Engineer: The target is a gammaproteobacterial antitoxin Xre-like helix-turn-helix domain-containing protein: MQALAQLDPKTVLSKALLNAGKDLGLTQAEVGAVIGRNRTRLRDGIDPASKEGELALLLIRLHRSLFALTGGQGPDMKHFMATPNHLSLGVPKEQIGSVQGLVKMVNLLDGLRGKI
The starting binder is an antibody Fv: VH: QVQLVQSGAEVKKPGASVKVSCKASGYTFAQYSINWMRQAPGQGLEWMGWIVSLNGNTKYADKFQGRVTFTLDTSISTAYMELSRLRSDDTAVYYCARQSNIPPMLIDYWGQGTLVTVSS VL: DVVMTQSPLSLPVTLGQPASISCRSSQSLVTSAGNTLLHWYLQKPGQSPQLLIYKVSNRASGVPDRFSGSGSGTDFTLKISRVEAEDVGVYYCMQNTGISPTFGQGTKLEIK

Folding the sequences together gives this model.
């Protein structure tokens, strides 16, 4: 862990987004498509209150739910994202390319966890 | 402990319909899917389709599309399979089985089976 | 659909001897994430199928260590190091790499 003096909320969100994307097996182009940002700017800070920030937080929430459901097993998370599944009747990494698809996926995974 | 208990054996005439129930216990019904398989006498396992208990999504094997319907009664944790326009070659033991919605998506627990005999 | 082909279809074995069952898939069962989704089931006489081995080589809870699975890609093997009377039944391989799972034809293991 680096010095706490470098914990800018916009930088923290950007780093968390990239970590979530990596664990889910998404390319940086795919992560960029989810939040509406060019892949070359993903390391720039992301304002959590912006539309990009809201979409980033949803992808991070998706990652947390899937992490809990798979017991943190990286290959299982990547398989879920890349493979057609019963819950959404499609391939999750393709479906989250739209806002409606991302929200639906978060809701489905939260439903599997029994989240309110 | 996980249990899937199916309804009893049935004898049907050709052209009729049959509805088999599968009551689940010992787990949170909404967190899994129910698969249906059948096994004709002396034959192997044949997948018929699945239903997602959380939202009712279904997939039917092409062979059964148009003849089979899966339904749920979530208030009693029960899945149903209805097969219509029965033929003698539909004589089989029908199984329900639980499947995880999360990878590796295992089909792990099976009901005891329901013999459906179709004869004139 | 992914076709699963087992051999042999009938396997008479002397009690206490090893047994080996082959399963071949019509396409790779390896996912883009590196998982191999090949599973084995045992259906004992008069019973419903039960999960025996998942993801090629992982024994389900309660399965004795005389059962082992191996293989890669499209070719898989289930081995029993020493067959016991309780191992009689029909063994099925199954894949679930997509939305529709498929089963092999089954291998009937019986004691000579």
């Amino acid at each position: 862990m680096q010095a706490l003096a470098q914990l800018d909320p916009k930088t923290v969100l950007s780093k968390a987004l990239l970590n979530a994307g990596k664990d889910l097996g998404l390319t940086q182009a795919e992560v960029g498509a989810v939040i509406g940002r060019n892949r070359t700017r993903l390391r720039d800070g992301i304002d959590p209150a912006s539309k990009e920030g809201e979409l980033a937080l949803l992808l991070i929430r998706l990652h947390r739910s899937l992490f809990a459901l798979t017991g943190g097993q990286g290959p299982d998370m990547k398989h879920f994202m890349a493979t057609p599944n019963h819950l959404s009747l499609g391939v999750p990494k393709e479906q989250i390319g739209s806002v409606q698809g991302l929200v639906k996926m978060v809701n489905l995974l939260d439903g599997l966890r029994g989240k309110i | 402990q996980v249990q899937l208990v199916q309804s009893g054996a049935e004898v049907k005439k050709p052209g009729a319909s049959v509805k088999v129930s599968c009551k689940a216990s010992g787990y949170t019904f909404a967190q899994y899917s129910i698969n249906w398989m059948r096994q004709a006498p002396g034959q192997g396992l044949e997948w018929m389709g699945w239903i997602v208990s959380l939202n009712g999504n279904t997939k039917y094997a092409d062979k059964f599309q148009g003849r089979v319907t899966f339904t749920l009664d979530t208030s009693i944790s029960t899945a149903y399979m209805e097969l219509s326009r029965l033929r003698s070659d539909d004589t089989a033991v029908y199984y329900c089985a639980r499947q995880s919605n999360i990878p590796p998506m295992l089909i792990d627990y099976w009901g005891q089976g329901t013999l459906v005999t179709v004869s004139s | 659909d992914v076709v699963m082909t087992q051999s042999p279809l009938s396997l008479p074995v002397t009690l206490g001897q090893p047994a080996s069952i082959s399963c071949r898939s019509s396409q790779s069962l390896v996912t883009s994430a590196g998982n191999t989704l090949l599973h084995w089931y045992l259906q004992k006489p008069g019973q419903s199928p039960q999960l025996l081995i998942y993801k090629v080589s992982n024994r389900a809870s309660g399965v004795p260590d005389r059962f082992s699975g191996s293989g890669s890609g499209t070719d898989f093997t289930l081995k029993i190091s020493r067959v016991e009377a309780e191992d009689v039944g029909v063994y099925y391989c199954m894949q679930n790499t997509g939305i529709s799972p498929t089963f092999g034809q089954g291998t009937k293991l019986e004691i000579k």
Where do they meet?

Analyst: Binder residues carry HC or LC for heavy or light chain, each numbered sequentially; unlabelled residues are the target's. CDR-H3 lies against helical Leu69, Phe80 and Leu112, CDR-H2 meets the His86–Leu87 loop, and the LC covers Asp76 and His79. Structures and effects on binding alike are computed, not measured.

Engineer: With the start as incumbent, what do HC N57Y and LC S32A do?

Analyst: They bring a large predicted loss. HC Asn57 hydrogen-bonds to the His86 and Leu87 backbone, which tyrosine may be unable to match, while LC Ser32 only grazes Ala82. Without a reliable pose, neither change can be singled out.

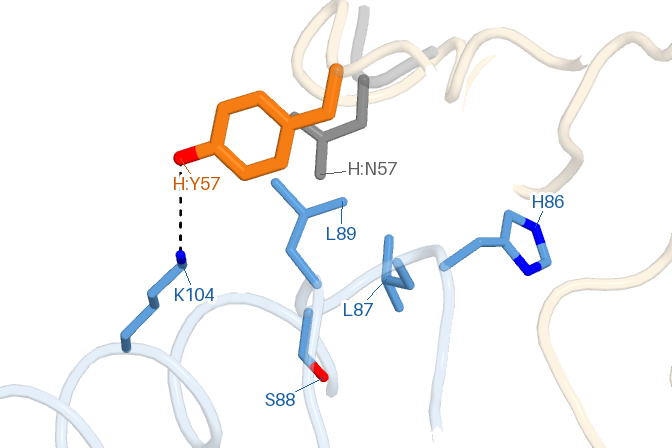
HC N57Y near target His86, Leu87 and Leu89, with the old side chain gray, the new orange and target residues blue. In every panel, a dashed line is a polar contact in that particular model; the description keeps to bonds found in a majority of the models.

Engineer: And LC N35T, in CDR-L1?

Analyst: Predicted affinity holds about level, so the incumbent stays. Asp76 loses its hydrogen bond from this position and its salt bridge with LC Lys55, while HC Leu54 gains contact with Leu112. Those polar links seem expendable.

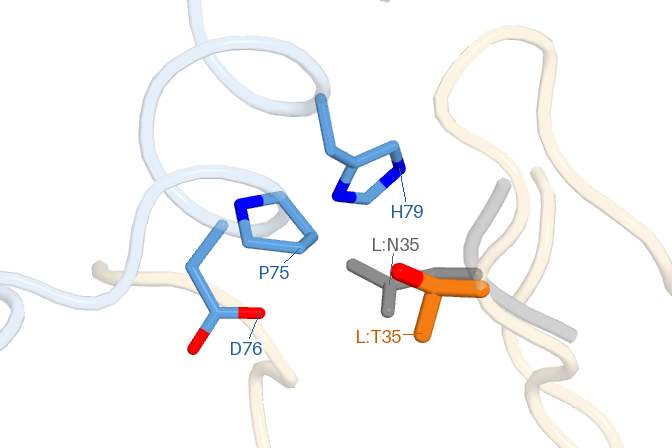
LC N35T beside target Pro75, Asp76 and His79.

Engineer: What about HC W50Y with HC P103G?

Analyst: This mutant is predicted to bind more weakly. HC Trp50 hydrogen-bonds to His86, and HC Pro103 rests against Asp76, His79 and Phe80. A smaller ring or a floppier CDR-H3 could be responsible, but the new pose is uncertain.

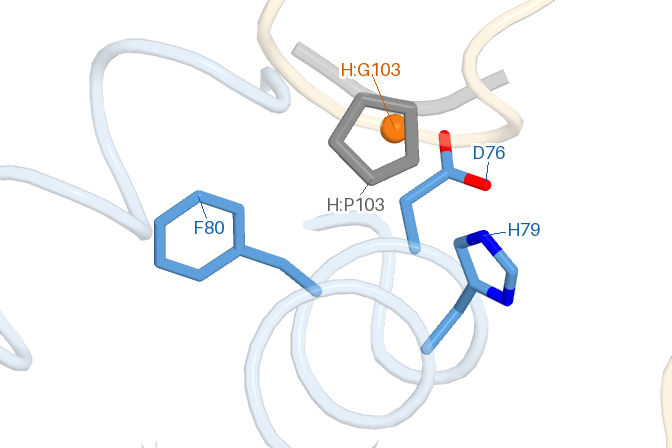
HC P103G with target Asp76, His79 and Phe80.

Engineer: How does HC N55P fare in CDR-H2?

Analyst: Predicted affinity falls. Asparagine hydrogen-bonds to the Leu87 backbone, whereas proline has no donor and merely brushes that residue. HC Ile102 also leaves Leu112, which may contribute.

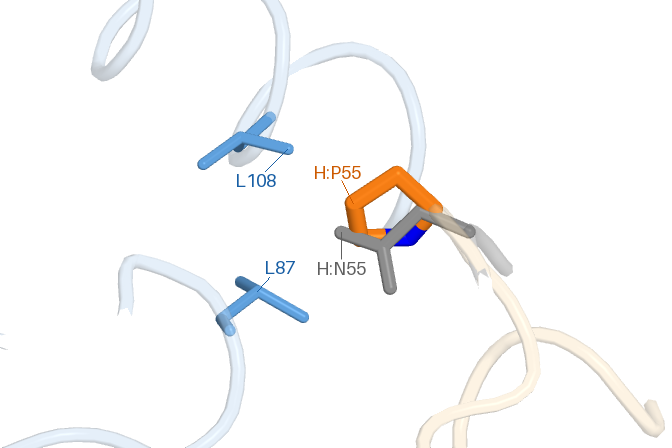
HC N55P near target Leu87 and Leu108.

Engineer: Take HC S33D and HC V52I together.

Analyst: The pair is predicted to bind far more weakly. HC Ser33 skims His86 and HC Val52 presses against it. Burying a charge or adding bulk there may be costly, though no dependable pose supports either explanation.

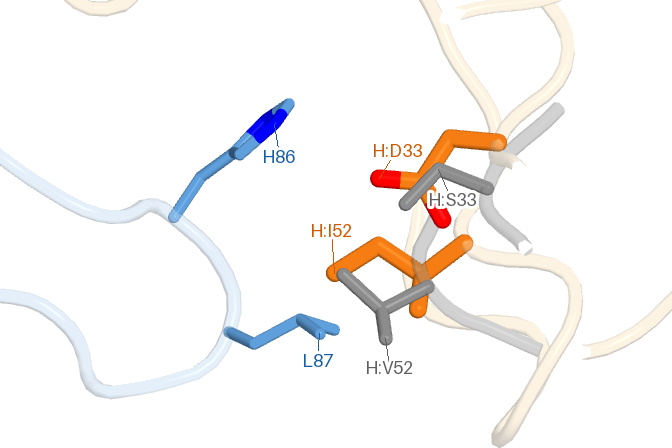
HC V52I and HC S33D around target His86 and Leu87.

Engineer: What happens with HC I102F plus LC S32V?

Analyst: There is a predicted loss. HC Ile102 nestles among Leu69, Thr70, Phe80 and Leu112, where a rigid ring might not fit. The mutant cannot be placed confidently, and the LC change near Ala82 could also matter.

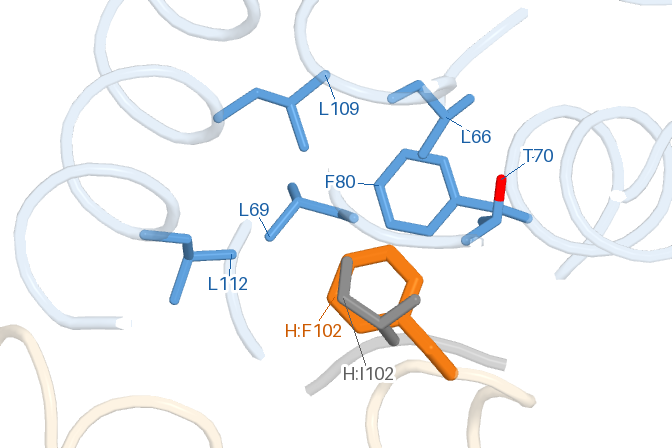
HC I102F among target Leu69, Thr70, Phe80 and Leu112.

Engineer: And HC N101L, in CDR-H3?

Analyst: Predicted affinity rises, making this the incumbent. Leucine keeps the Leu87 contact and drops Leu112, while HC Val52 and HC Leu54 also close on Leu87. This hydrophobic cluster plausibly outweighs losing both LC links to Asp76 and the HC Ile102 contact with Leu112.

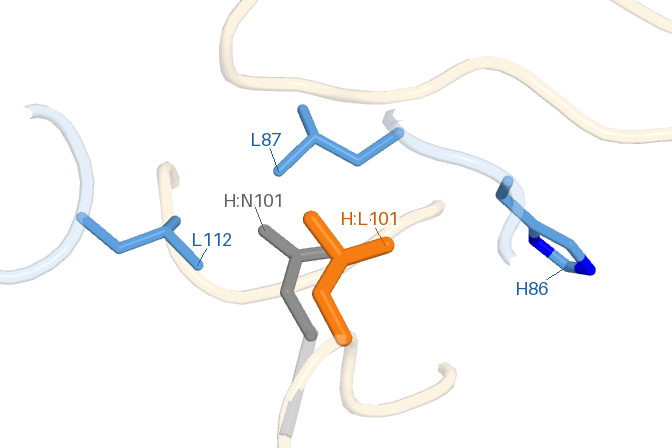
HC N101L with target His86, Leu87 and Leu112.

Engineer: What does HC M105F do in that loop?

Analyst: Predicted binding is essentially unchanged. Methionine touches Phe80; phenylalanine also reaches His79, without evident benefit, so methionine stays.

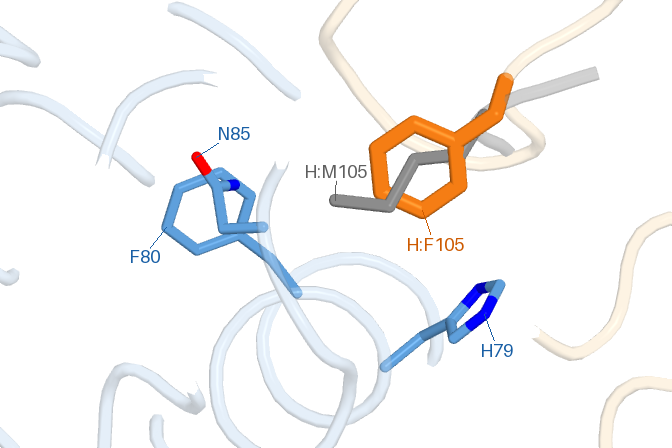
HC M105F near target His79, Phe80 and Asn85.

Engineer: How about HC L54F, in CDR-H2?

Analyst: It is a predicted tie and is not kept. The ring retains Leu87 and Leu112 and adds Gly111 and Lys115, but HC Val52 loses Leu87, perhaps cancelling the extra coverage.

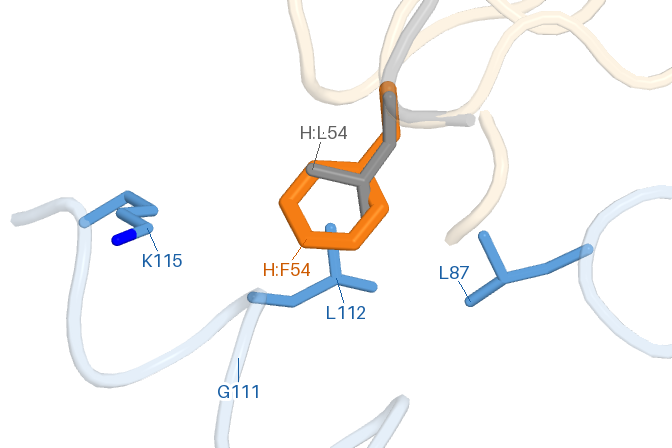
HC L54F with target Leu87, Gly111, Leu112 and Lys115.

Engineer: And HC W50L?

Analyst: It is predicted to bind more weakly. Leucine still touches His86 but lacks tryptophan's hydrogen bond to it and contact with Leu89. The broad indole and its donor probably matter, consistent with the earlier tyrosine mutant.

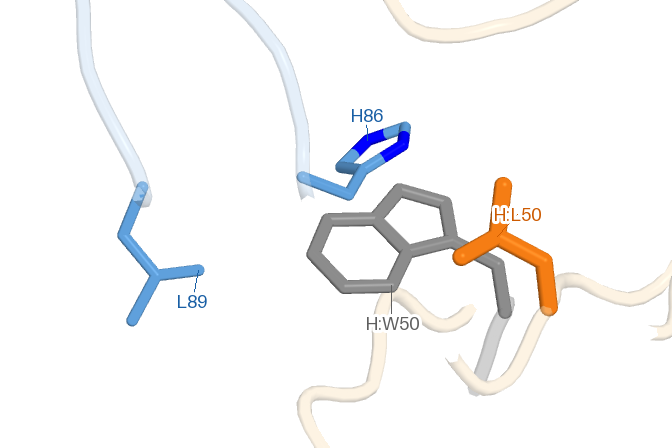
HC W50L beside target His86 and Leu89.

Engineer: What comes of LC N35D?

Analyst: Predicted affinity hardly moves, and the incumbent stands. Asparagine now lies against His79, whereas aspartate sits near the similarly charged Asp76. The contacts do not explain why this is tolerated.

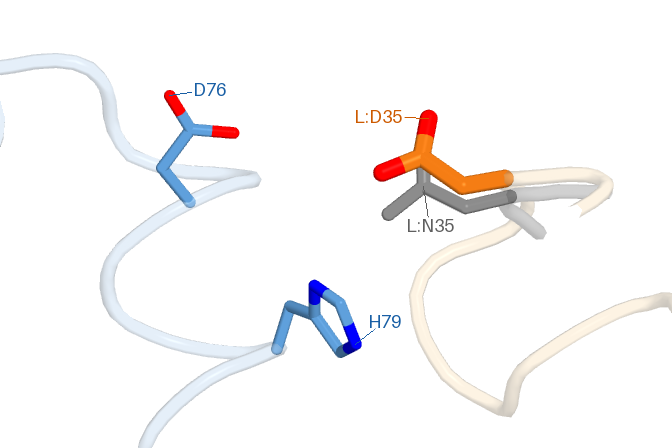
LC N35D near target Asp76 and His79, with the old binder laid onto the new pose.

Engineer: Consider HC P103R with LC G98T.

Analyst: The result is a predicted gain, and both changes join the incumbent. Proline's packing against Asp76 and Phe80 gives way to arginine's glancing contact with Asp76 and His79. LC Gly98 grazes Pro84, while threonine finds no lasting partner. Elsewhere, the HC Leu101 backbone bonds to Asn85 and HC Ile102 regains Leu112, although HC Asn55 and HC Asn57 each lose a hydrogen bond. CDR-H3 may settle better, but neither change earns separate credit.

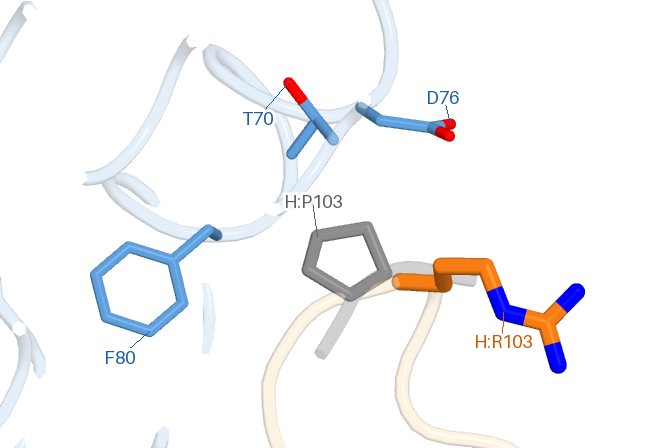
HC P103R with target Thr70, Asp76 and Phe80.

Engineer: What about HC N55R with HC P104H?

Analyst: Predicted affinity falls. Arginine trades a faint Leu87 contact for packing against Leu108, and HC His104 forms a backbone hydrogen bond to His79, where proline simply packs. These apparently useful contacts leave the outcome unexplained.

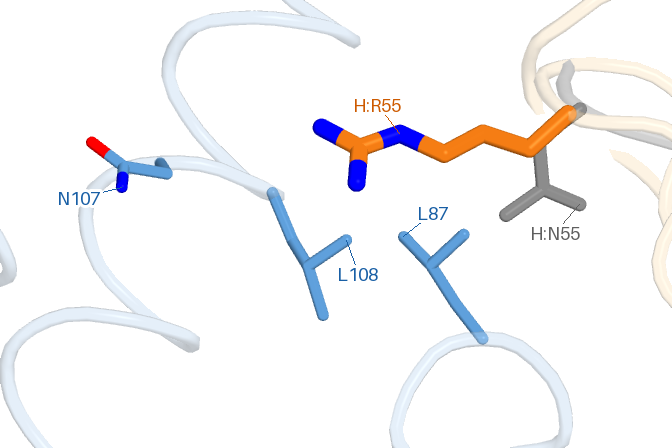
HC N55R near target Leu87, Asn107 and Leu108.

Engineer: And LC N96R, in CDR-L3?

Analyst: The predicted loss is large. Asparagine has no steady target partner; arginine touches and hydrogen-bonds to His86, while HC Leu54 loses Leu87. A long, charged newcomer may disturb an already well-surrounded histidine.

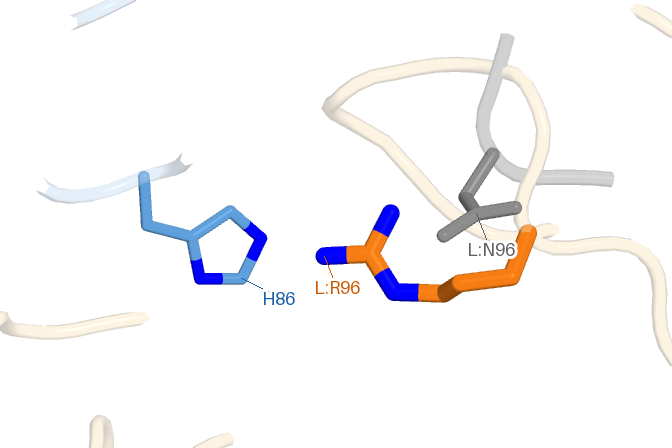
LC N96R beside target His86.

Engineer: How does HC Q31R fare in CDR-H1?

Analyst: It is predicted to bind more tightly and becomes the incumbent. Both residues hydrogen-bond to the Leu112 backbone, so the contacts offer no explanation. Positive charge might suit the carbonyls near that helix's end.

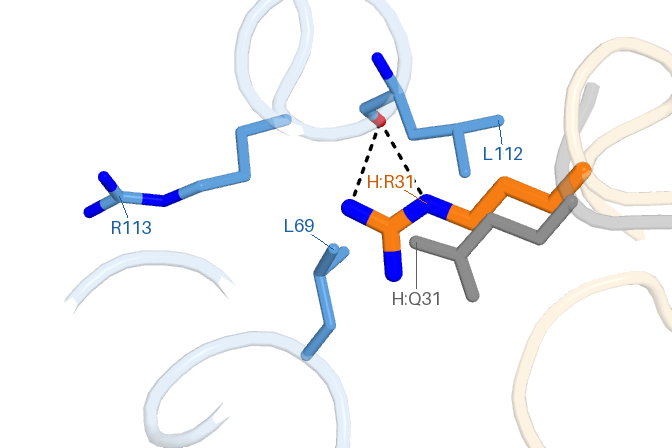
HC Q31R with target Leu69, Leu112 and Arg113.

Engineer: And HC S33N, in the same loop?

Analyst: Predicted affinity falls sharply. Asparagine keeps serine's hydrogen bond to His86 but not its packing, and HC Met105 loses Phe80 and Asn85. Space seems tight here, which would also fit the earlier aspartate mutant.

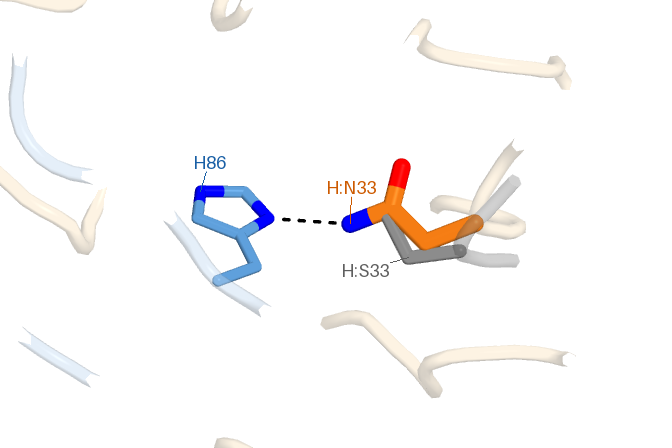
HC S33N beside target His86.

Engineer: Which design is best overall?

Analyst: It carries HC Q31R, HC N101L, HC P103R and LC G98T, and is predicted to bind far more tightly than the start, with a confidently modelled interface: VH: QVQLVQSGAEVKKPGASVKVSCKASGYTFARYSINWMRQAPGQGLEWMGWIVSLNGNTKYADKFQGRVTFTLDTSISTAYMELSRLRSDDTAVYYCARQSLIRPMLIDYWGQGTLVTVSS VL: DVVMTQSPLSLPVTLGQPASISCRSSQSLVTSAGNTLLHWYLQKPGQSPQLLIYKVSNRASGVPDRFSGSGSGTDFTLKISRVEAEDVGVYYCMQNTTISPTFGQGTKLEIK

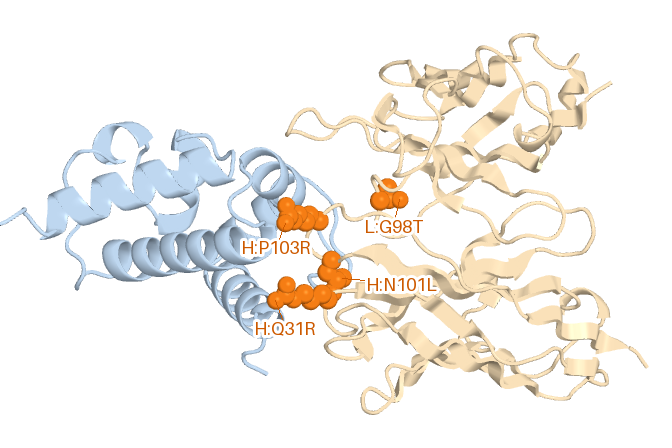
The final complex, with the target pale blue, the binder pale orange and side chains that differ from the start as orange spheres.

Engineer: So what does this target want?

Analyst: The predictions favor enclosing His86 with small HC Ser33 and aromatic HC Trp50, both hydrogen-bonding to it, and surrounding Leu87 with hydrophobic HC Val52, HC Leu54 and HC Leu101. Aliphatic HC Ile102 covers Leu66, Leu69, Phe80 and Leu112. HC Arg31 suits the Leu112 backbone, and HC Arg103 forms a salt bridge with Asp76 in the final model, though its own contribution is unisolated. LC position 35 tolerates other small polar residues, and HC positions 54 and 105 accept phenylalanine without predicted gain.

The predictions disfavor crowding His86 from HC position 33 or LC position 96, replacing HC Trp50, and proline at HC position 55. Paired changes also suggest caution with aromatics at HC positions 57 and 102. Extra contacts alone do not reliably raise predicted affinity.